The binder covers a face of the bacterial thiamine biosynthesis protein ThiS formed by β-strands, their neighbouring loops and the stretch leading into the C-terminal tail. This surface mixes nonpolar side chains with charged ones. The starting design, a 73-residue minibinder, meets it with its third and fourth helices and adjoining loops. All structures and outcomes described here come from computational prediction, not from laboratory measurement.

Target sequence: MQNAIKIHVNGEARTCRSGATVSDLLTELDIKTERVAVELNLEILDRAALGQRQIKDGDRVEIMSFIGGGSF

Starting design: PSLAEQAEGVLAFMRENLPDLFARVVPSPRDYAAAKRMIMELLKLVDFEAYSEAEKIEIARNMLEMYERRKAQ

Each step makes substitutions in the binder and is compared with the best design so far.

## Step 1: E55L and M63T

With E55L and M63T, predicted affinity falls far below that of the starting design. In the binder's fourth helix, Glu55 originally grazes target Ile67 and Met63 rests against target Met64. The variant cannot be placed reliably on the target. A short, polar threonine may fail to reach Met64, but the two substitutions cannot be separated, and both are dropped.

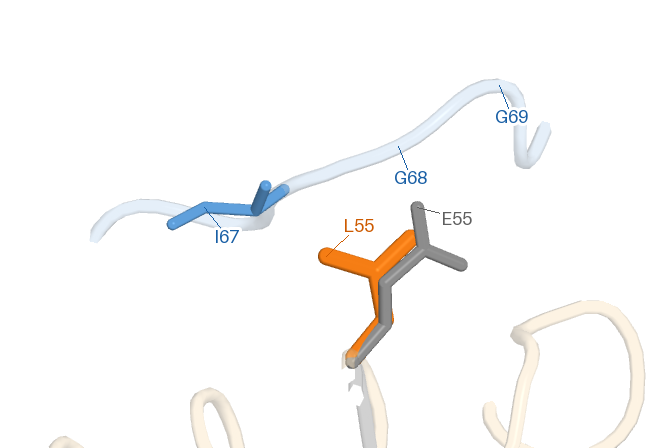
E55L near target Ile67, Gly68 and Gly69, with the variant overlaid on the earlier pose, the old side chain gray, the new one orange and target residues blue. The close-ups each come from a single predicted structure, whose polar contacts are dashed; the discussion ignores those that don't recur across predictions.

## Step 2: Y51F and R70A

The effect of Y51F and R70A is to lower predicted affinity. Binder Tyr51, in a loop, lies against target Ile67, while Arg70 in the fourth helix forms a salt bridge with target Glu39 and touches target Leu42. The variant has no dependable pose. Phenylalanine keeps the ring whereas alanine removes the charge, so the salt bridge is the likelier, though unproven, cause.

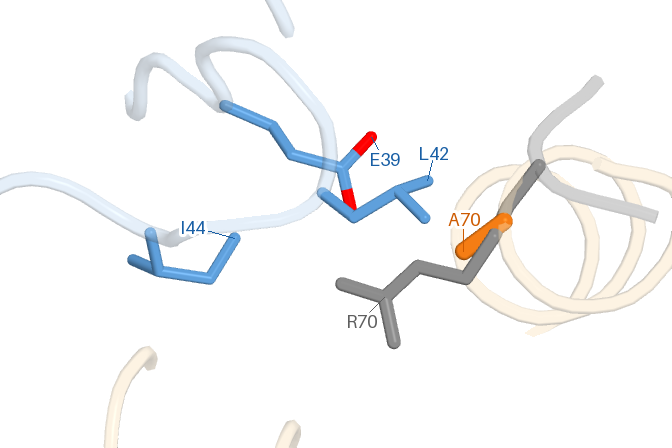
R70A beside target Glu39, Leu42 and Ile44.

## Step 3: L42E and R70L

The L42E and R70L substitutions compromise predicted affinity. Binder Leu42, in the third helix, normally contacts target Ile44, and glutamate would bring a charge to that nonpolar spot. Leucine at position 70 cannot pair with target Glu39. Either change could explain why no convincing complex emerges.

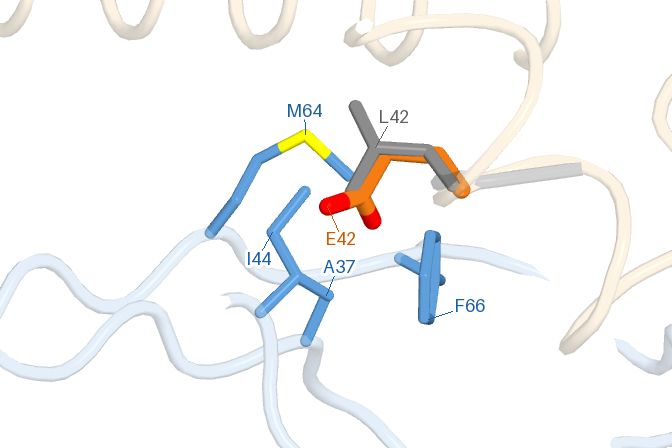
L42E overlaid on the earlier pose, with target Ala37, Ile44, Met64 and Phe66.

## Step 4: L21M

The L21M variant is predicted to bind about as well as the best design so far. Neither side chain at this second-helix position makes lasting contact with the target, which fits the neutral result. Binder Ile59 picks up a contact with target Ile67 without evident benefit, and Leu21 stays.

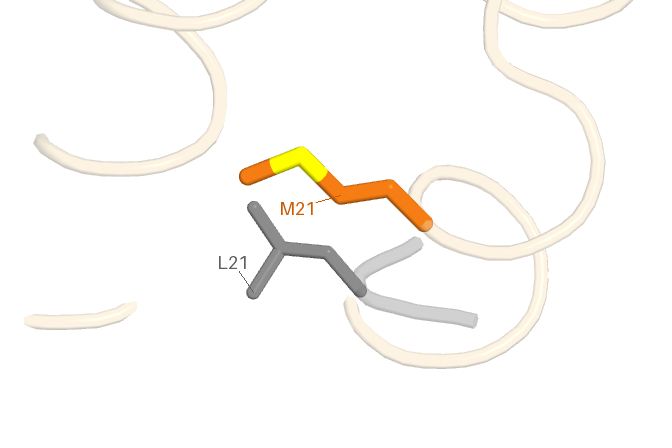
L21M, with no target residue close enough to be drawn.

## Step 5: N62D and Q73Y

The next pair, N62D and Q73Y, hurts predicted binding. Binder Asn62, in the fourth helix, touches target Met64 and hydrogen-bonds to the backbone of target Ser65, while the terminal Gln73 lies against target Arg60. The variant's placement is uncertain. Aspartate lacks asparagine's side-chain hydrogen-bond donor, which may matter beside the target backbone, although the bulky tyrosine could also contribute.

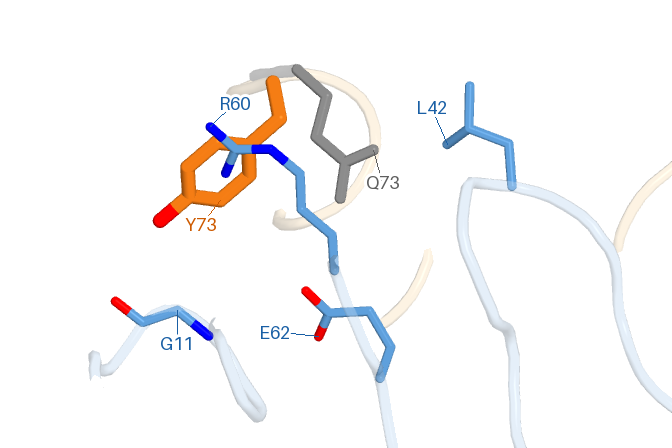
Q73Y with target Gly11, Leu42, Arg60 and Glu62.

## Step 6: R69A and R70N

Under R69A and R70N, modelled binding deteriorates. The binder's Arg69 and Arg70 form salt bridges with target Glu62 and Glu39, respectively. Both positive charges disappear, and no reliable pose is found. The result suggests that these acidic target residues favor a basic partner, without showing which pairing matters more.

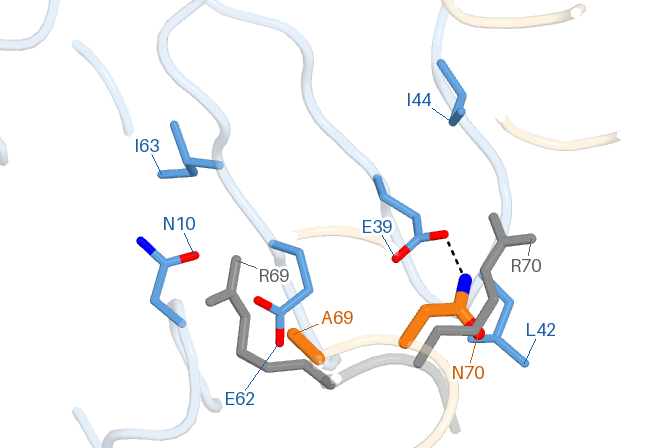
R69A and R70N with target Asn10, Glu39, Leu42, Ile44, Glu62 and Ile63.

## Step 7: E55P and E58A

With E55P and E58A, predicted affinity is roughly retained. Both binder glutamates only brush target Ile67, and their replacements make no persistent target contact. Binder Tyr51 also loses touch with Ile67. These contacts appear to contribute little in this design, and the starting sequence remains the best so far.

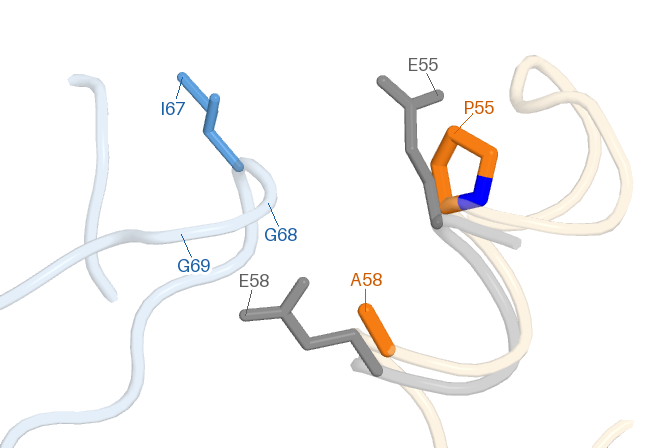
E55P and E58A near target Ile67, Gly68 and Gly69.

## Step 8: L45F and E55L

The effect of L45F and E55L is a drop in predicted affinity. Binder Leu45, in the third helix, sits against the small target Ala37, where a rigid ring may not fit. However, E55L, which replaces a marginal contact with target Ile67, also appears in the weakened variant of step 1. With no trustworthy pose, the cause stays open.

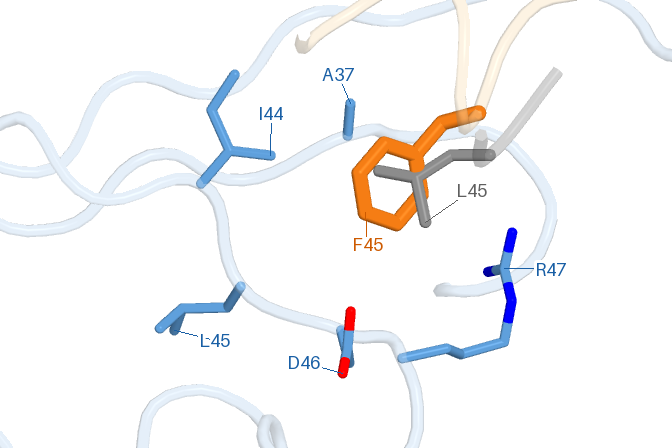
L45F with target Ala37, Ile44, Leu45, Asp46 and Arg47.

## Step 9: I59L and R69K

The I59L and R69K substitutions boost predicted affinity. Binder Leu59 keeps isoleucine's contact with target Phe66, while Lys69 only skims target Glu62, where arginine made a salt bridge. Elsewhere, binder Asn62 gains a hydrogen bond to the backbone of target Phe66, binder Met66 reaches target Glu39, and binder Met63 leaves target Met64. The fourth helix may seat better, though neither substitution can be credited alone. Both are carried forward.

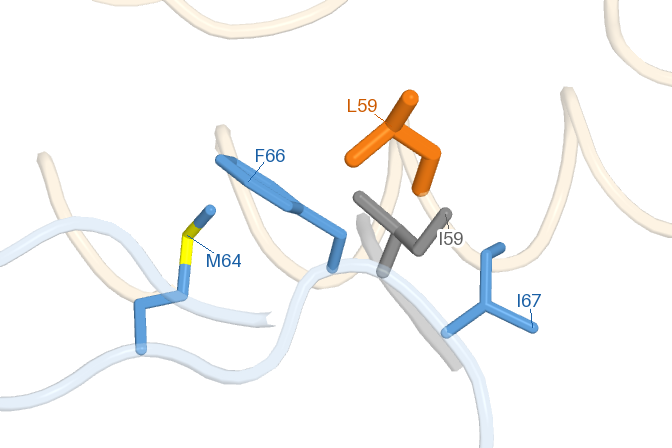
I59L with target Met64, Phe66 and Ile67.

## Step 10: M38L

The M38L variant is predicted to be a stronger binder than the best design so far. In the binder's third helix, Met38 scarcely reaches target Ile44, whereas Leu38 settles against it. Branched, less flexible leucine probably complements this nonpolar side chain better. The gain belongs to this single substitution, which is kept.

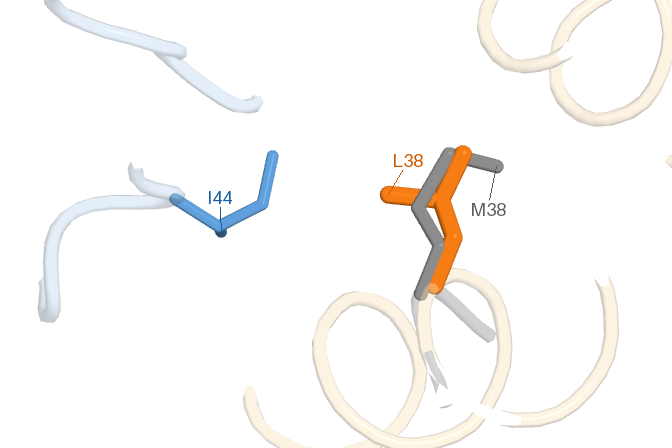
M38L beside target Ile44.

## Step 11: E8D and K69R

The combination of E8D and K69R greatly hurts predicted binding. Binder position 8, in the first helix, stays clear of the target. Arg69 restores the salt bridge to target Glu62 and binder Met66 gains contact with that glutamate, but binder Leu42 parts from target Ile44. The lost packing may outweigh the salt bridge, or aspartate may weaken the first helix. The contacts do not settle which.

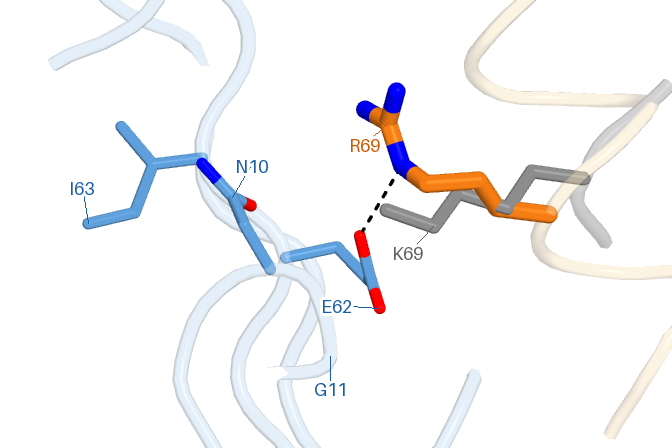
K69R with target Asn10, Gly11, Glu62 and Ile63.

## Step 12: Y51M and L59Y

Under Y51M and L59Y, modelled binding deteriorates sharply. Binder Tyr51 and Leu59 cover the adjacent target residues Ile67 and Phe66, and the variant yields no credible pose. Removing the ring at position 51 may uncover Ile67, while adding one at position 59 may crowd Phe66.

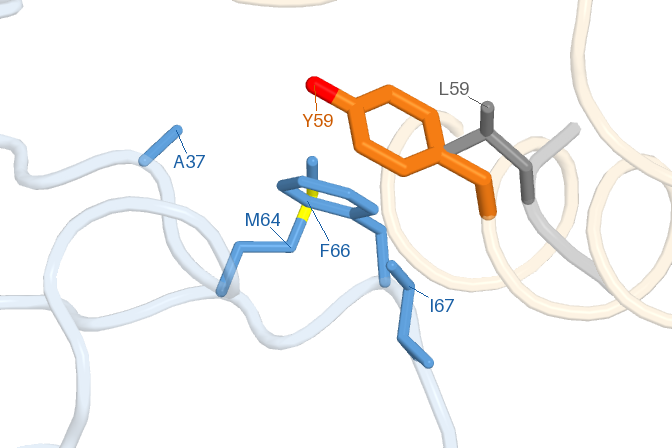
L59Y with target Ala37, Met64, Phe66 and Ile67.

## Step 13: A33E and M66L

With A33E and M66L, predicted affinity improves. Binder position 33, in the third helix, has no stable target contact either way. Binder Met66 touches target Glu39, Ile44 and Met64, whereas Leu66 lies against target Glu62 and Met64. Binder Met63 regains target Met64, and Arg70 gains contact with target Leu42. The more compact leucine plausibly lets its neighbours settle, although an indirect effect of Glu33 is possible. Both substitutions join the best design so far.

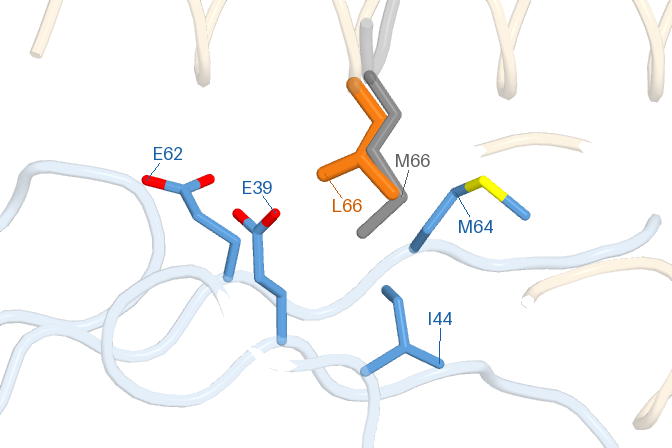
M66L with target Glu39, Ile44, Glu62 and Met64.

## Step 14: V46F and M63I

The effect of V46F and M63I is to reduce predicted affinity. Phenylalanine at binder loop position 46 keeps valine's contact with target Phe66, and Ile63 still meets target Met64. Binder Leu59 gains target Ile67, but hydrogen bonds are lost from binder Glu58 to the backbone of target Gly68 and from binder Asn62 to that of target Phe66. The reshaped side chains may nudge the target's tail out of position.

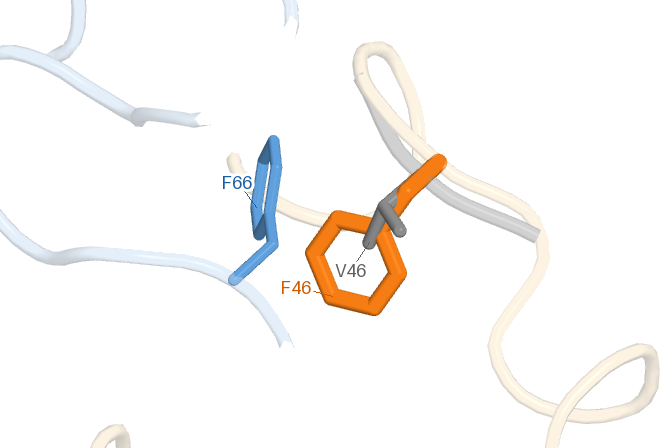
V46F beside target Phe66.

## Step 15: V46H and M63Y

The V46H and M63Y substitutions severely compromise predicted affinity. His46 and Tyr63 keep their predecessors' partners, target Phe66 and Met64. Binder Leu45 and Leu59 gain contact with target Phe66 and Ile67, respectively, but binder Leu42 loses target Met64 and binder Leu66 loses target Glu62. The larger, more polar rings may push neighbouring side chains away from the target's strand.

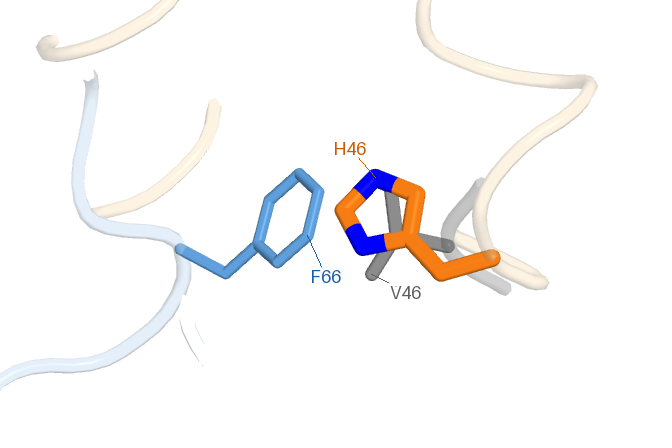
V46H beside target Phe66.

## Step 16: Y51L and L59M

The variant with Y51L and L59M is predicted to be a much weaker binder than the best design so far. Leu51 makes only glancing contact with target Ile67, which tyrosine covered, while Met59 stays against target Phe66. Binder Leu45 gains Phe66, but binder Asn62 loses its hydrogen bond to that residue's backbone and Met63 leaves target Met64. As in step 12, the tyrosine and leucine together seem to hold the tail better than their replacements.

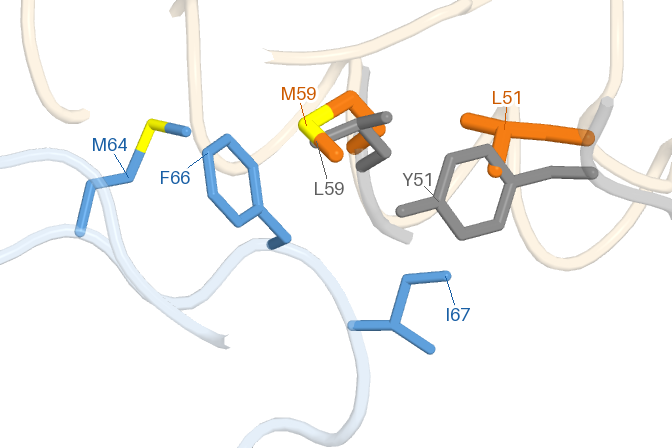
Y51L and L59M with target Met64, Phe66 and Ile67.

## Step 17: E41V and E58Y

The pair E41V and E58Y badly hurts predicted binding. In the best design so far, binder Glu41 lies against target Ile44, while Glu58 touches target Ile67 and hydrogen-bonds to the Gly68 backbone. No reliable complex is obtained. Alanine was tolerated at position 58 in the starting design, so tyrosine's bulk or valine's short reach may matter more than the hydrogen bond.

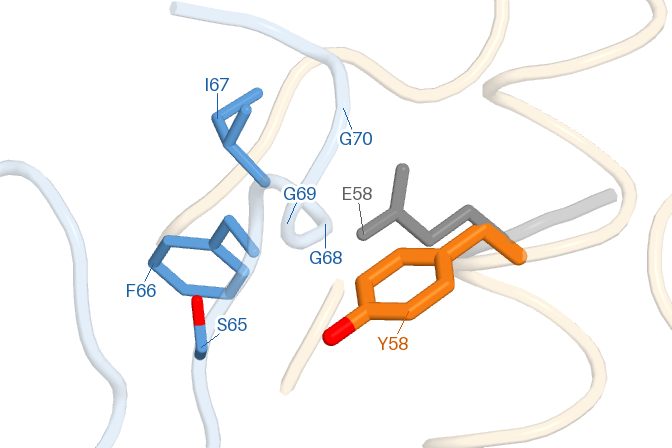
E58Y with target Ser65, Phe66, Ile67, Gly68, Gly69 and Gly70.

## Step 18: R70P

Under R70P, modelled binding deteriorates steeply. Binder Arg70 forms a salt bridge with target Glu39, touches target Leu42 and hydrogen-bonds to its backbone, while proline holds none of these contacts. The pose shifts: binder Leu38, Glu41 and Leu42 leave target Ile44, binder Leu45 takes their place, and binder Lys44 meets target Asp46 and Arg47. This supports an anchoring role for Arg70, though proline probably also disrupts the helix.

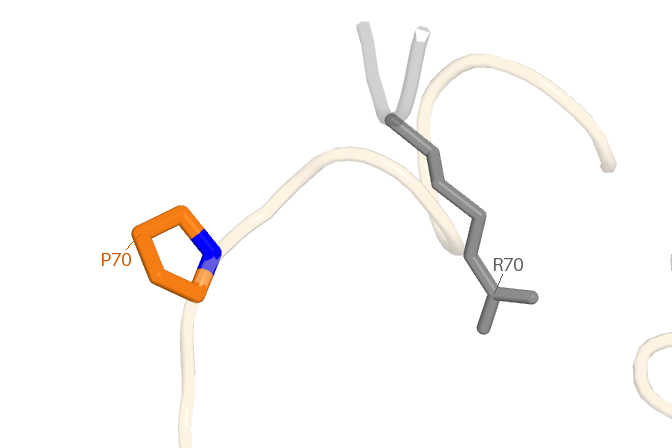
R70P with the old binder overlaid on the new pose and no target residue close enough to be drawn.

## Step 19: L45N

With L45N, predicted affinity is greatly diminished. Binder Leu45 rests against target Ala37, whereas Asn45 gives up that contact and makes a hydrogen bond, involving backbone, with target Arg47. Binder Leu66 also loses target Glu62. The polar interaction appears to be a poor exchange for nonpolar packing, and leucine stays.

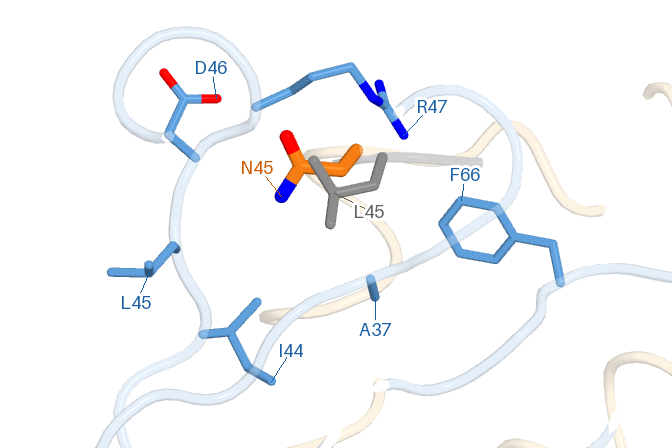
L45N with target Ala37, Ile44, Leu45, Asp46, Arg47 and Phe66.

## The final design

The best design overall comes from step 13 and carries A33E, M38L, I59L, M66L and R69K. It is predicted to bind far better than the starting design, with a confidently modelled interface.

Final sequence: PSLAEQAEGVLAFMRENLPDLFARVVPSPRDYEAAKRLIMELLKLVDFEAYSEAEKIELARNMLELYEKRKAQ

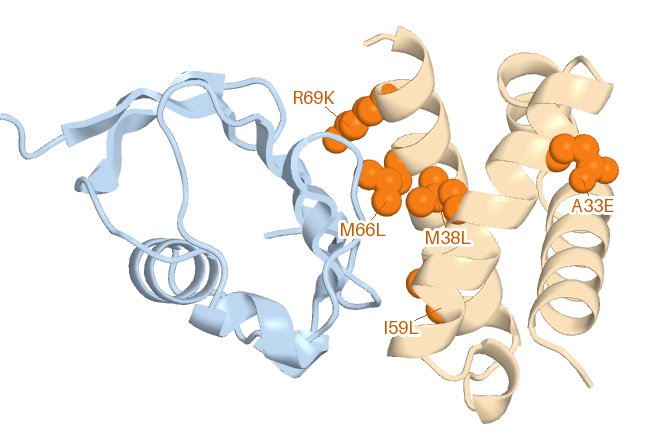
The final complex, with the target pale blue, the binder pale orange and side chains that differ from the start shown as orange spheres.

## What the target wants from a binder

The predictions favor closely fitted, mostly aliphatic side chains over the target's nonpolar patch. Binder Leu38 and Leu42, flanked by Glu41, cover target Ile44, and binder Leu45 covers target Ala37. Binder Leu42, Met63 and Leu66 surround target Met64, binder Val46 and Leu59 meet target Phe66, and Tyr51 lies against target Ile67.

Around this patch, the predictions favor polar partners. Binder Asn62 hydrogen-bonds to the backbone of target Ser65 and Phe66, and Glu58 to that of Gly68. Arg70 pairs with target Glu39, and every variant that replaces it is predicted to bind less well. Lys69 forms a salt bridge with target Glu62 in the final model.

Single substitutions give the clearest guidance: the predictions favor leucine over methionine at binder position 38 and disfavor asparagine at 45 and proline at 70. Paired substitutions argue more tentatively against rings at 45, 46, 58, 59 and 63, negative charge at 42 and 62, and loss of the tyrosine at 51. A new salt bridge or hydrogen bond is not expected to help if it comes at the cost of nonpolar packing.